Substitutions in a minibinder against a putative pterin-4-alpha-carbinolamine dehydratase

The target was a putative pterin-4-alpha-carbinolamine dehydratase from Thalassolituus.

Target sequence: MRRRLSDQELRQALSELSQWHTQLIDEAQSLTRSYPFKNFMAALTFANRIGELAESANHHPQLNVQWGRLDIFWWSHDVGGISTSDVDLARASDALFNTL

Starting binder sequence: SYLSIDVEGAKSVADMAKAIRAASVDARAESADKLVIDLDVGGKKERVTVDLTKPSRPRVSRKVAPGREVIVTVWAARDKNGNVVVIIVEREN

Modelled complex:
């Protein structure tokens, strides 16, 4: 079962996820990153890849697709903060991005 | 439900197999482009072969009780630098 990270664990995770930061979205903590792309379709295509990852994990982010940019918000409504799953999926998102 | 995700990057398939074994999952290089992973899916061993020359996203599942199923999905690709990337996603419904 996913669990909430302590403040110390979260700081350690963020030190290794240098392009990610925390952000409150509708009173829920999220682990957030923006990815750059050439155009809208490139961002949307990567959003679909993230969707496939989310479905395989049964853990879903908020996605914001814009011309040349995808914002990903990994969050865990059931644990009151950033979870181990959010960190794992943020790391997997970066890995997937690097295979484009 | 339960979620476990393992993400690894390595310069070669052989190095990736070593990294996966360091995470206590049996794995070996079958060739320069083929990785074999022996997974524990709901208490039963399942073998997954990943061929990096072909698109694939192997999925293995096993019912472990009425209404409960363990599902493992393996993603593998080379990144922009040619490094081998493997993402192993395990969950239980």
């Amino acid at each position: 079962m996913r669990r909430r990270l302590s403040d110390q664990e979260l700081r350690q995770a963020l030190s290794e996820l240098s392009q990610w930061h925390t952000q409150l979205i509708d009173e829920a903590q999220s682990l957030t990153r923006s990815y750059p792309f050439k155009n809208f379709m490139a961002a949307l295509t990567f959003a679909n890849r993230i969707g496939e990852l989310a479905e395989s994990a049964n853990h879903h982010p908020q996605l914001n697709v814009q011309w040349g940019r995808l914002d990903i918000f990994w969050w865990s409504h059931d644990v009151g903060g950033i979870s181990t799953s959010d960190v794992d999926l943020a790391r997997a998102s970066d890995a997937l991005f690097n295979t484009l | 439900s339960y979620l476990s995700i393992d993400v690894e990057g390595a310069k070669s398939v052989a190095d990736m197999a070593k990294a996966i074994r360091a995470a206590s999952v049996d794995a070996r290089a079958e060739s320069a482009d083929k990785l074999v992973i022996d997974l524990d899916v709901g208490g039963k061993k399942e073998r997954v072969t990943v061929d990096l020359t072909k698109p694939s996203r192997p999925r293995v599942s096993r019912k472990v009780a009425p209404g409960r199923e363990v599902i493992v999905t393996v993603w593998a690709a080379r990144d922009k630098n040619g490094n081998v990337v493997v993402i192993i996603v395990e969950r239980e419904n």

All structures and outcomes here were predicted by computation, and none was tested experimentally.

1. The first variant changed binder valine 7 to methionine and lysine 80 to glutamine. Val7, on the first strand, had rested against target Ala92, while Lys80, in a loop, shared a backbone-to-backbone hydrogen bond with target Asn98. The modelled interface deteriorated, so the starting design remained the parent sequence. The binder could no longer be placed reliably. Methionine may have been too long for its spot, though the two substitutions were not separated.

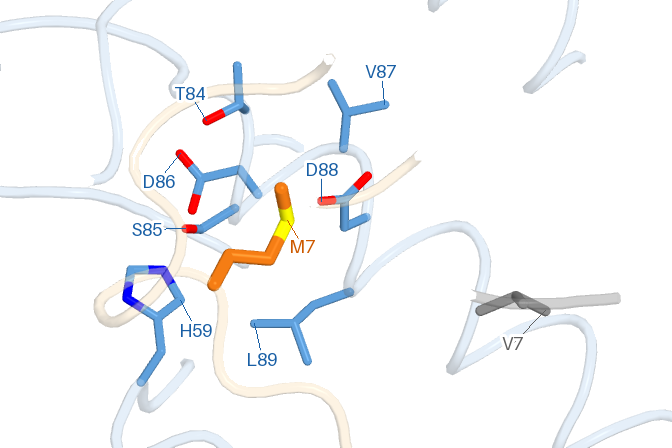
Valine 7 to methionine, overlaid on the earlier pose near target Asp88 and Leu89, with the old side chain gray, the new one orange and target residues blue. Here and below, any dashes link polar atoms that lie close in one sampled model; the text goes by what most predictions agree on, which may be fewer bonds.

2. Next came valine 89 to asparagine on the binder's seventh strand, where valine had packed against target Ala57. This variant came out behind in the prediction and was dropped. No dependable pose emerged, plausibly because a polar amide gives up water when buried and gets no hydrogen bond back from an alanine methyl group.

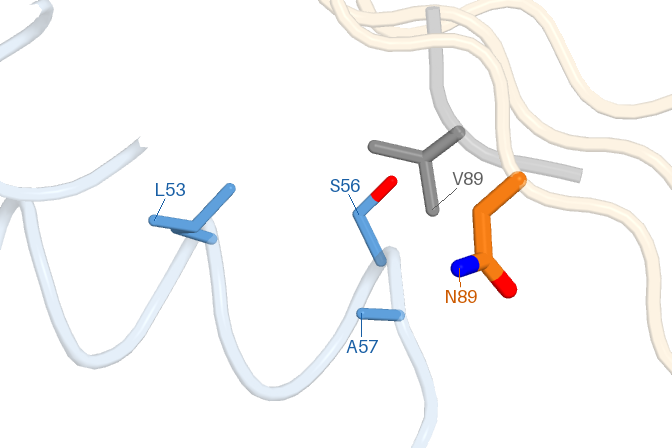
Valine 89 to asparagine, beside target Leu53, Ser56 and Ala57.

3. Binder alanine 77 to glycine was paired with arginine 91 to threonine. Ala77 had lain against target Thr99, and Arg91 had hydrogen bonded to the backbone of target Ser56 while contacting Ala57 and Asn58. The modelled interface improved, and this became the parent sequence. Gly77 only grazed target Thr99, and Thr91 scarcely reached target Ser56 and Ala57, so the contacts did not explain the gain.

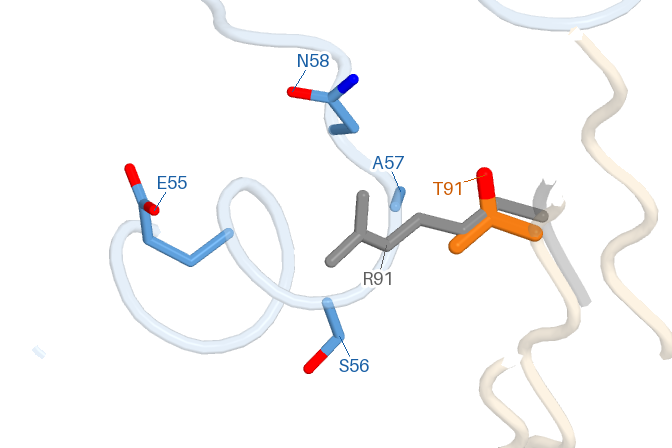
Arginine 91 to threonine, with target Glu55 through Asn58.

4. Binder leucine 3 to glutamine came together with lysine 80 to tyrosine. Leu3 had sat against target Ala57, whereas Lys80 by now only brushed target Asn98. The prediction put this variant far behind the parent sequence, with no trustworthy placement. Making a hydrophobic contact polar was one possible cause, and the bulky ring in the loop another.

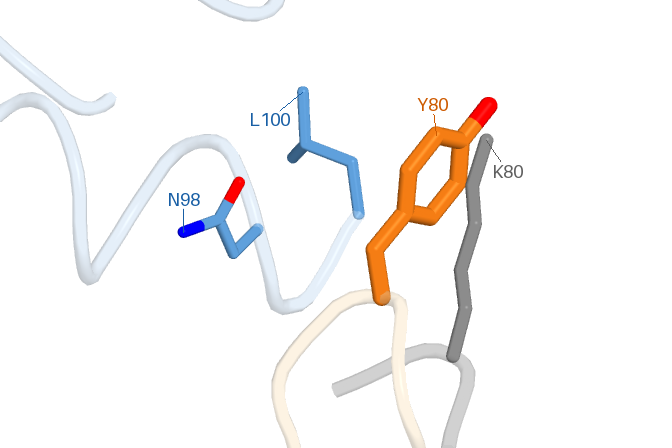
Lysine 80 to tyrosine, overlaid on the earlier pose near target Asn98 and Leu100.

5. This variant combined binder arginine 57 to lysine with threonine 73 to tyrosine. Arg57, in a loop, had formed a salt bridge with target Glu52 while lying near the similarly charged target Arg49. Thr73, on the sixth strand, had touched target Ser56. The modelled interface deteriorated sharply, and neither substitution was kept. The pose became uncertain, perhaps because tyrosine needed more room than the target helix allowed.

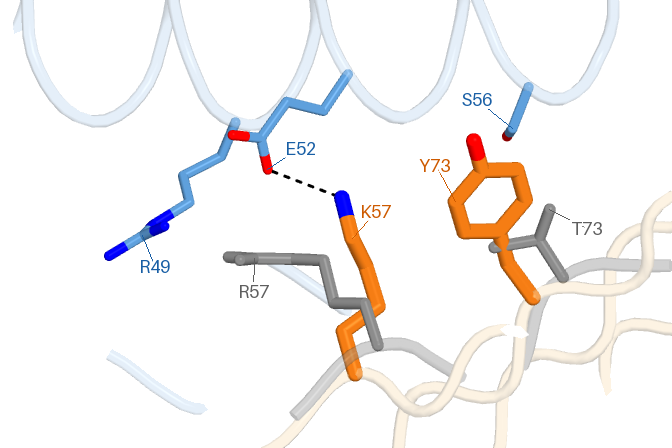
Arginine 57 to lysine and threonine 73 to tyrosine, with target Arg49, Glu52 and Ser56.

6. Binder arginine 57 to histidine was tried with valine 89 to leucine. Arg57 had paired with target Glu52, and Val89 had covered target Ser56 and Ala57. The pair came out far behind in the prediction and was discarded. No reliable arrangement was found. Histidine, shorter and mostly neutral, would be a poor salt bridge partner, and leucine may have crowded the helix; either could have been responsible.

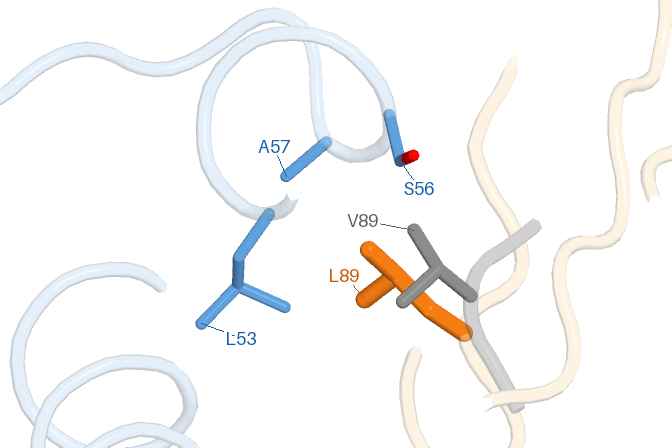
Valine 89 to leucine, facing target Leu53, Ser56 and Ala57.

7. Binder arginine 57 to lysine was then made alone, again at the salt bridge to target Glu52. The prediction was essentially level, and the parent sequence kept its arginine. Lys57 preserved the bridge without the close approach to target Arg49. Either positive residue seemed to serve, which pointed to Tyr73 as the likelier problem in variant 5.

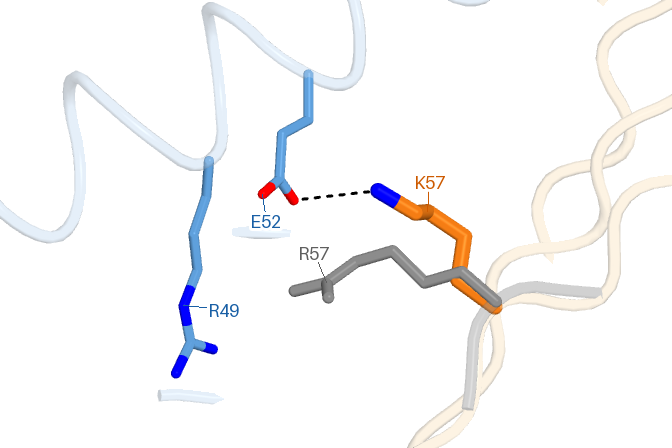
Arginine 57 to lysine, near target Arg49 and Glu52.

8. Binder glutamate 8 to phenylalanine accompanied threonine 91 to arginine. Glu8 had made no consistent target contact, and Thr91 had only skimmed target Ser56 and Ala57. This variant came out ahead in the prediction, and both substitutions were carried forward. The restored arginine again hydrogen bonded to the backbone of target Ser56 and lay against Ala57 and Asn58, suggesting that its reach suited the end of that helix. Phe8 had no consistent contact either, but an indirect contribution could not be excluded.

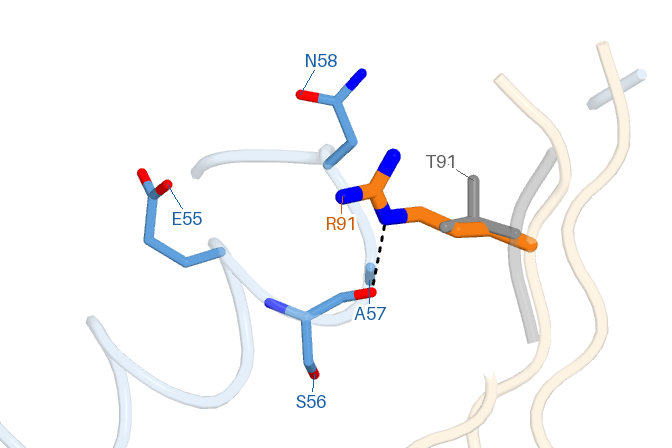
Threonine 91 to arginine, alongside target Ser56, Ala57 and Asn58.

9. Binder valine 7 to phenylalanine altered a residue that had nestled against the target's own Arg91 and Ala92. A large deterioration of the modelled interface followed, so valine stayed. Phenylalanine touched the same two residues and gained no partner. Taken with the earlier methionine, this suggested little room for a bigger side chain against that helix.

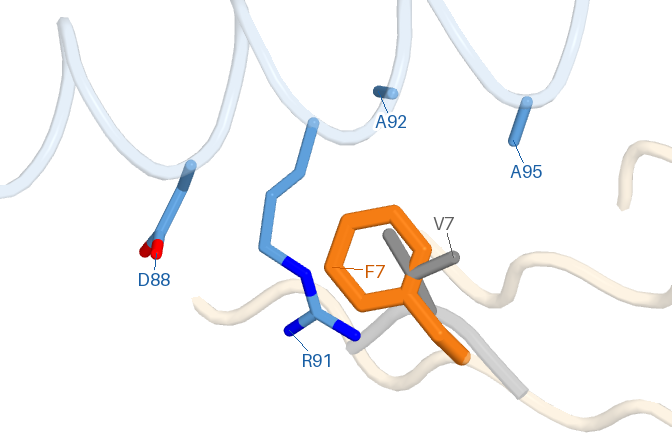
Valine 7 to phenylalanine, with target Asp88, Arg91, Ala92 and Ala95.

10. Binder isoleucine 5 to valine was combined with arginine 91 to glutamate. Ile5 had contacted target Asp88 and Leu89, while the arginine had engaged target Ser56, Ala57 and Asn58. In the prediction the variant fell behind, and it was set aside. Val5 reached only target Asp88, and Glu91 only target Asn58. Valine is one carbon smaller, and a glutamate carboxylate cannot donate a hydrogen bond to a backbone carbonyl, so both may have contributed.

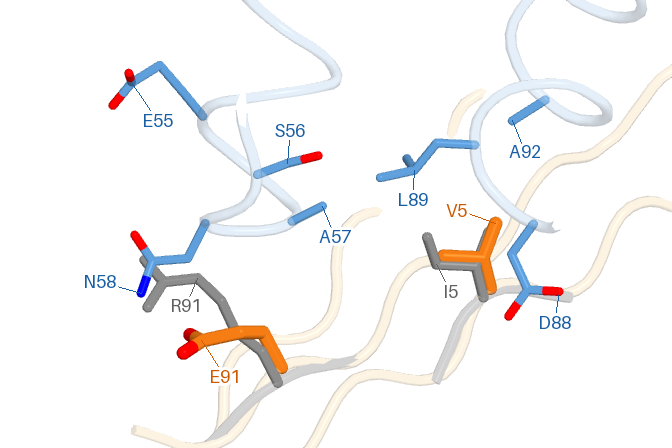
Arginine 91 to glutamate and isoleucine 5 to valine, with target Ser56, Asn58, Asp88 and Leu89.

11. Binder glycine 77 to alanine put a methyl group back where glycine had hardly met target Thr99. The modelled interface held about steady, and glycine was retained. Ala77 and binder Asp79 both settled against target Thr99, and binder Lys80 regained its backbone hydrogen bond with target Asn98. These extra contacts brought no evident advantage.

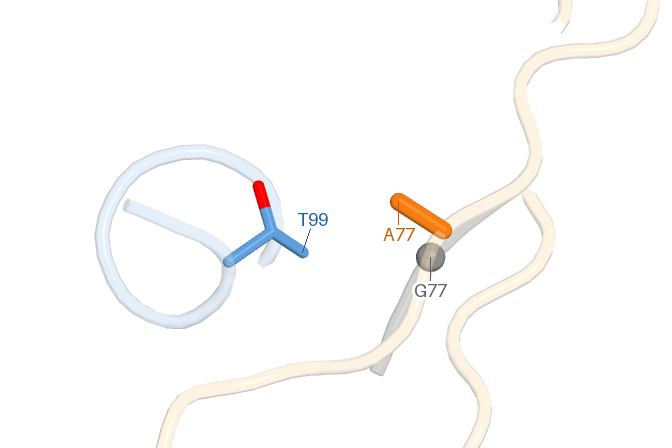
Glycine 77 to alanine, next to target Thr99.

12. On the binder's seventh strand, valine 85 to histidine changed another residue that had leaned on target Thr99. The modelled interface improved, and histidine entered the parent sequence. Its partner was still Thr99, so the contacts offered no clear reason. A ring with polar nitrogens may simply have suited this polar end of the helix better.

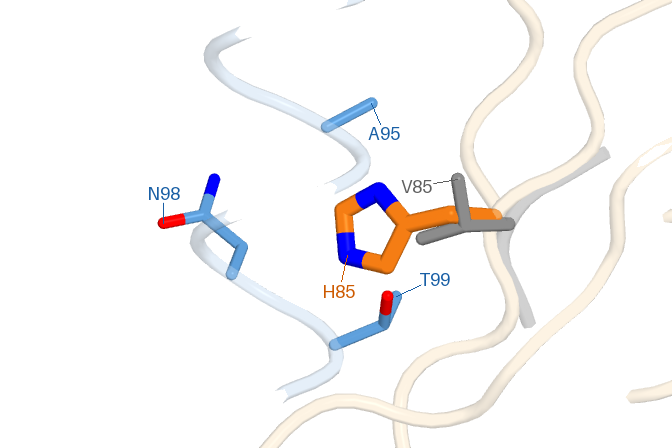
Valine 85 to histidine, near target Ala95, Asn98 and Thr99.

13. Binder tryptophan 75 to phenylalanine changed a sixth-strand residue that had spanned target Glu52, Leu53 and Leu96. The variant came out ahead in the prediction and was adopted. Phe75 kept those partners and added target Ser56, while binder His85 picked up target Asn98. The smaller ring probably seated more snugly between the two helices while still covering their leucines.

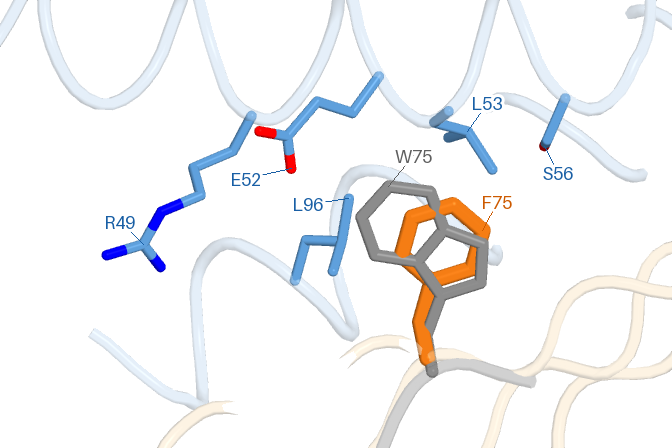
Tryptophan 75 to phenylalanine, among target Glu52, Leu53, Ser56 and Leu96.

14. Binder phenylalanine 75 to leucine replaced the ring lying against target Glu52, Leu53, Ser56 and Leu96. The modelled interface deteriorated greatly, and the parent sequence stood. Leu75 held on to the two target leucines but lost Glu52 and Ser56. Hydrophobicity alone was apparently insufficient without the breadth of a flat ring.

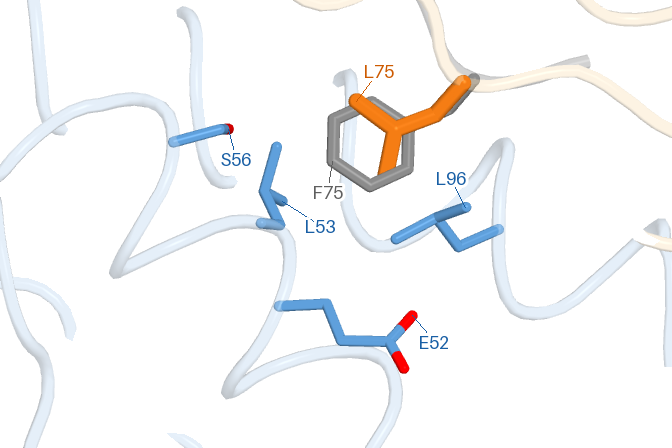
Phenylalanine 75 to leucine, with target Glu52, Leu53, Ser56 and Leu96.

15. Binder phenylalanine 75 to arginine put a positive charge where the ring had met target Glu52, Ser56 and the two leucines. It came out far behind in the prediction and was not kept. The binder had no well-defined position, likely because burying a charge against leucines cost more than any pairing with target Glu52 could repay.

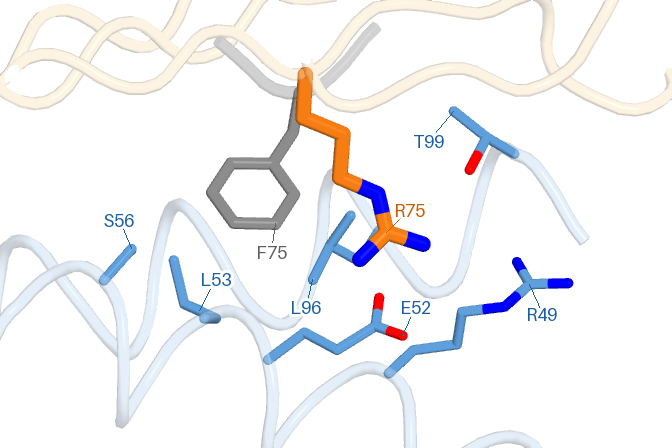
Phenylalanine 75 to arginine, overlaid on the earlier pose near target Arg49, Glu52, Leu53 and Leu96.

16. Binder phenylalanine 75 to tyrosine added a hydroxyl to the ring occupying that same patch. The prediction placed it behind, leaving phenylalanine in place. Tyr75 contacted only target Leu96, and binder His85 lost target Asn98. The hydroxyl may have lacked room or a hydrogen bond partner, displacing the ring.

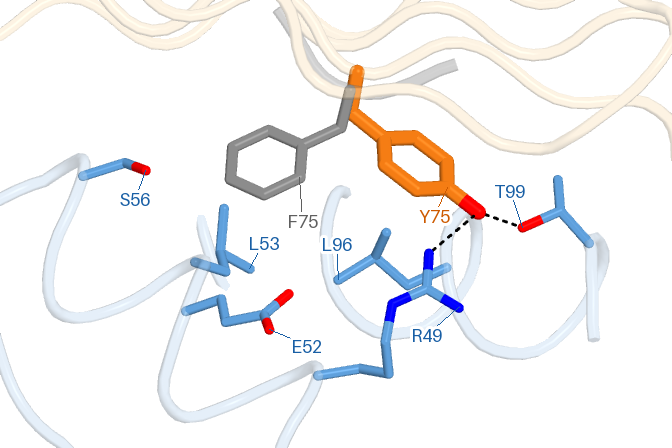
Phenylalanine 75 to tyrosine, near target Glu52, Leu53, Ser56 and Leu96.

The best design overall was variant 13, which came out far ahead of the start in the prediction and had a confidently modelled interface. It carried glutamate 8 to phenylalanine, tryptophan 75 to phenylalanine, alanine 77 to glycine and valine 85 to histidine, with binder Arg91 restored.

Final binder sequence: SYLSIDVFGAKSVADMAKAIRAASVDARAESADKLVIDLDVGGKKERVTVDLTKPSRPRVSRKVAPGREVIVTVFAGRDKNGNVHVIIVEREN

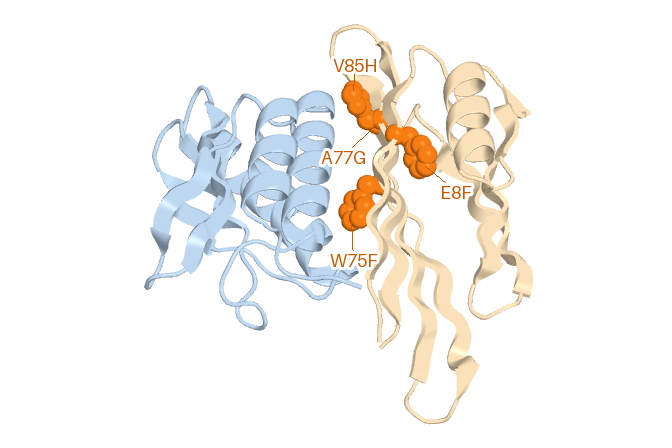
The final complex, with the target pale blue, the binder pale orange and side chains that differ from the start as orange spheres.

For this target, the predictions favored binder strands laying closely fitted, mostly hydrophobic side chains across two helices. The clearest preference was phenylalanine at binder position 75, over target Leu53 and Leu96, where tryptophan and tyrosine did less well and leucine and arginine far less well. Aliphatic binder residues supplied much of the remaining contact: Leu3 and Val89 on target Ala57, Ile5 on target Asp88 and Leu89, and Val7 and the unvaried Ile87 around target Ala92.

Among the polar contacts, the predictions favored arginine or lysine at binder position 57 for target Glu52, and histidine at 85 beside target Asn98 and Thr99. Arginine at binder position 91 offered a hydrogen bond to the backbone of target Ser56, although the evidence was mixed and came only from paired substitutions. Binder position 77 accepted glycine or alanine. The predictions argued against extra bulk at binder position 7 and probably 73, a polar amide at 89 and possibly 3, and a positive charge at 75.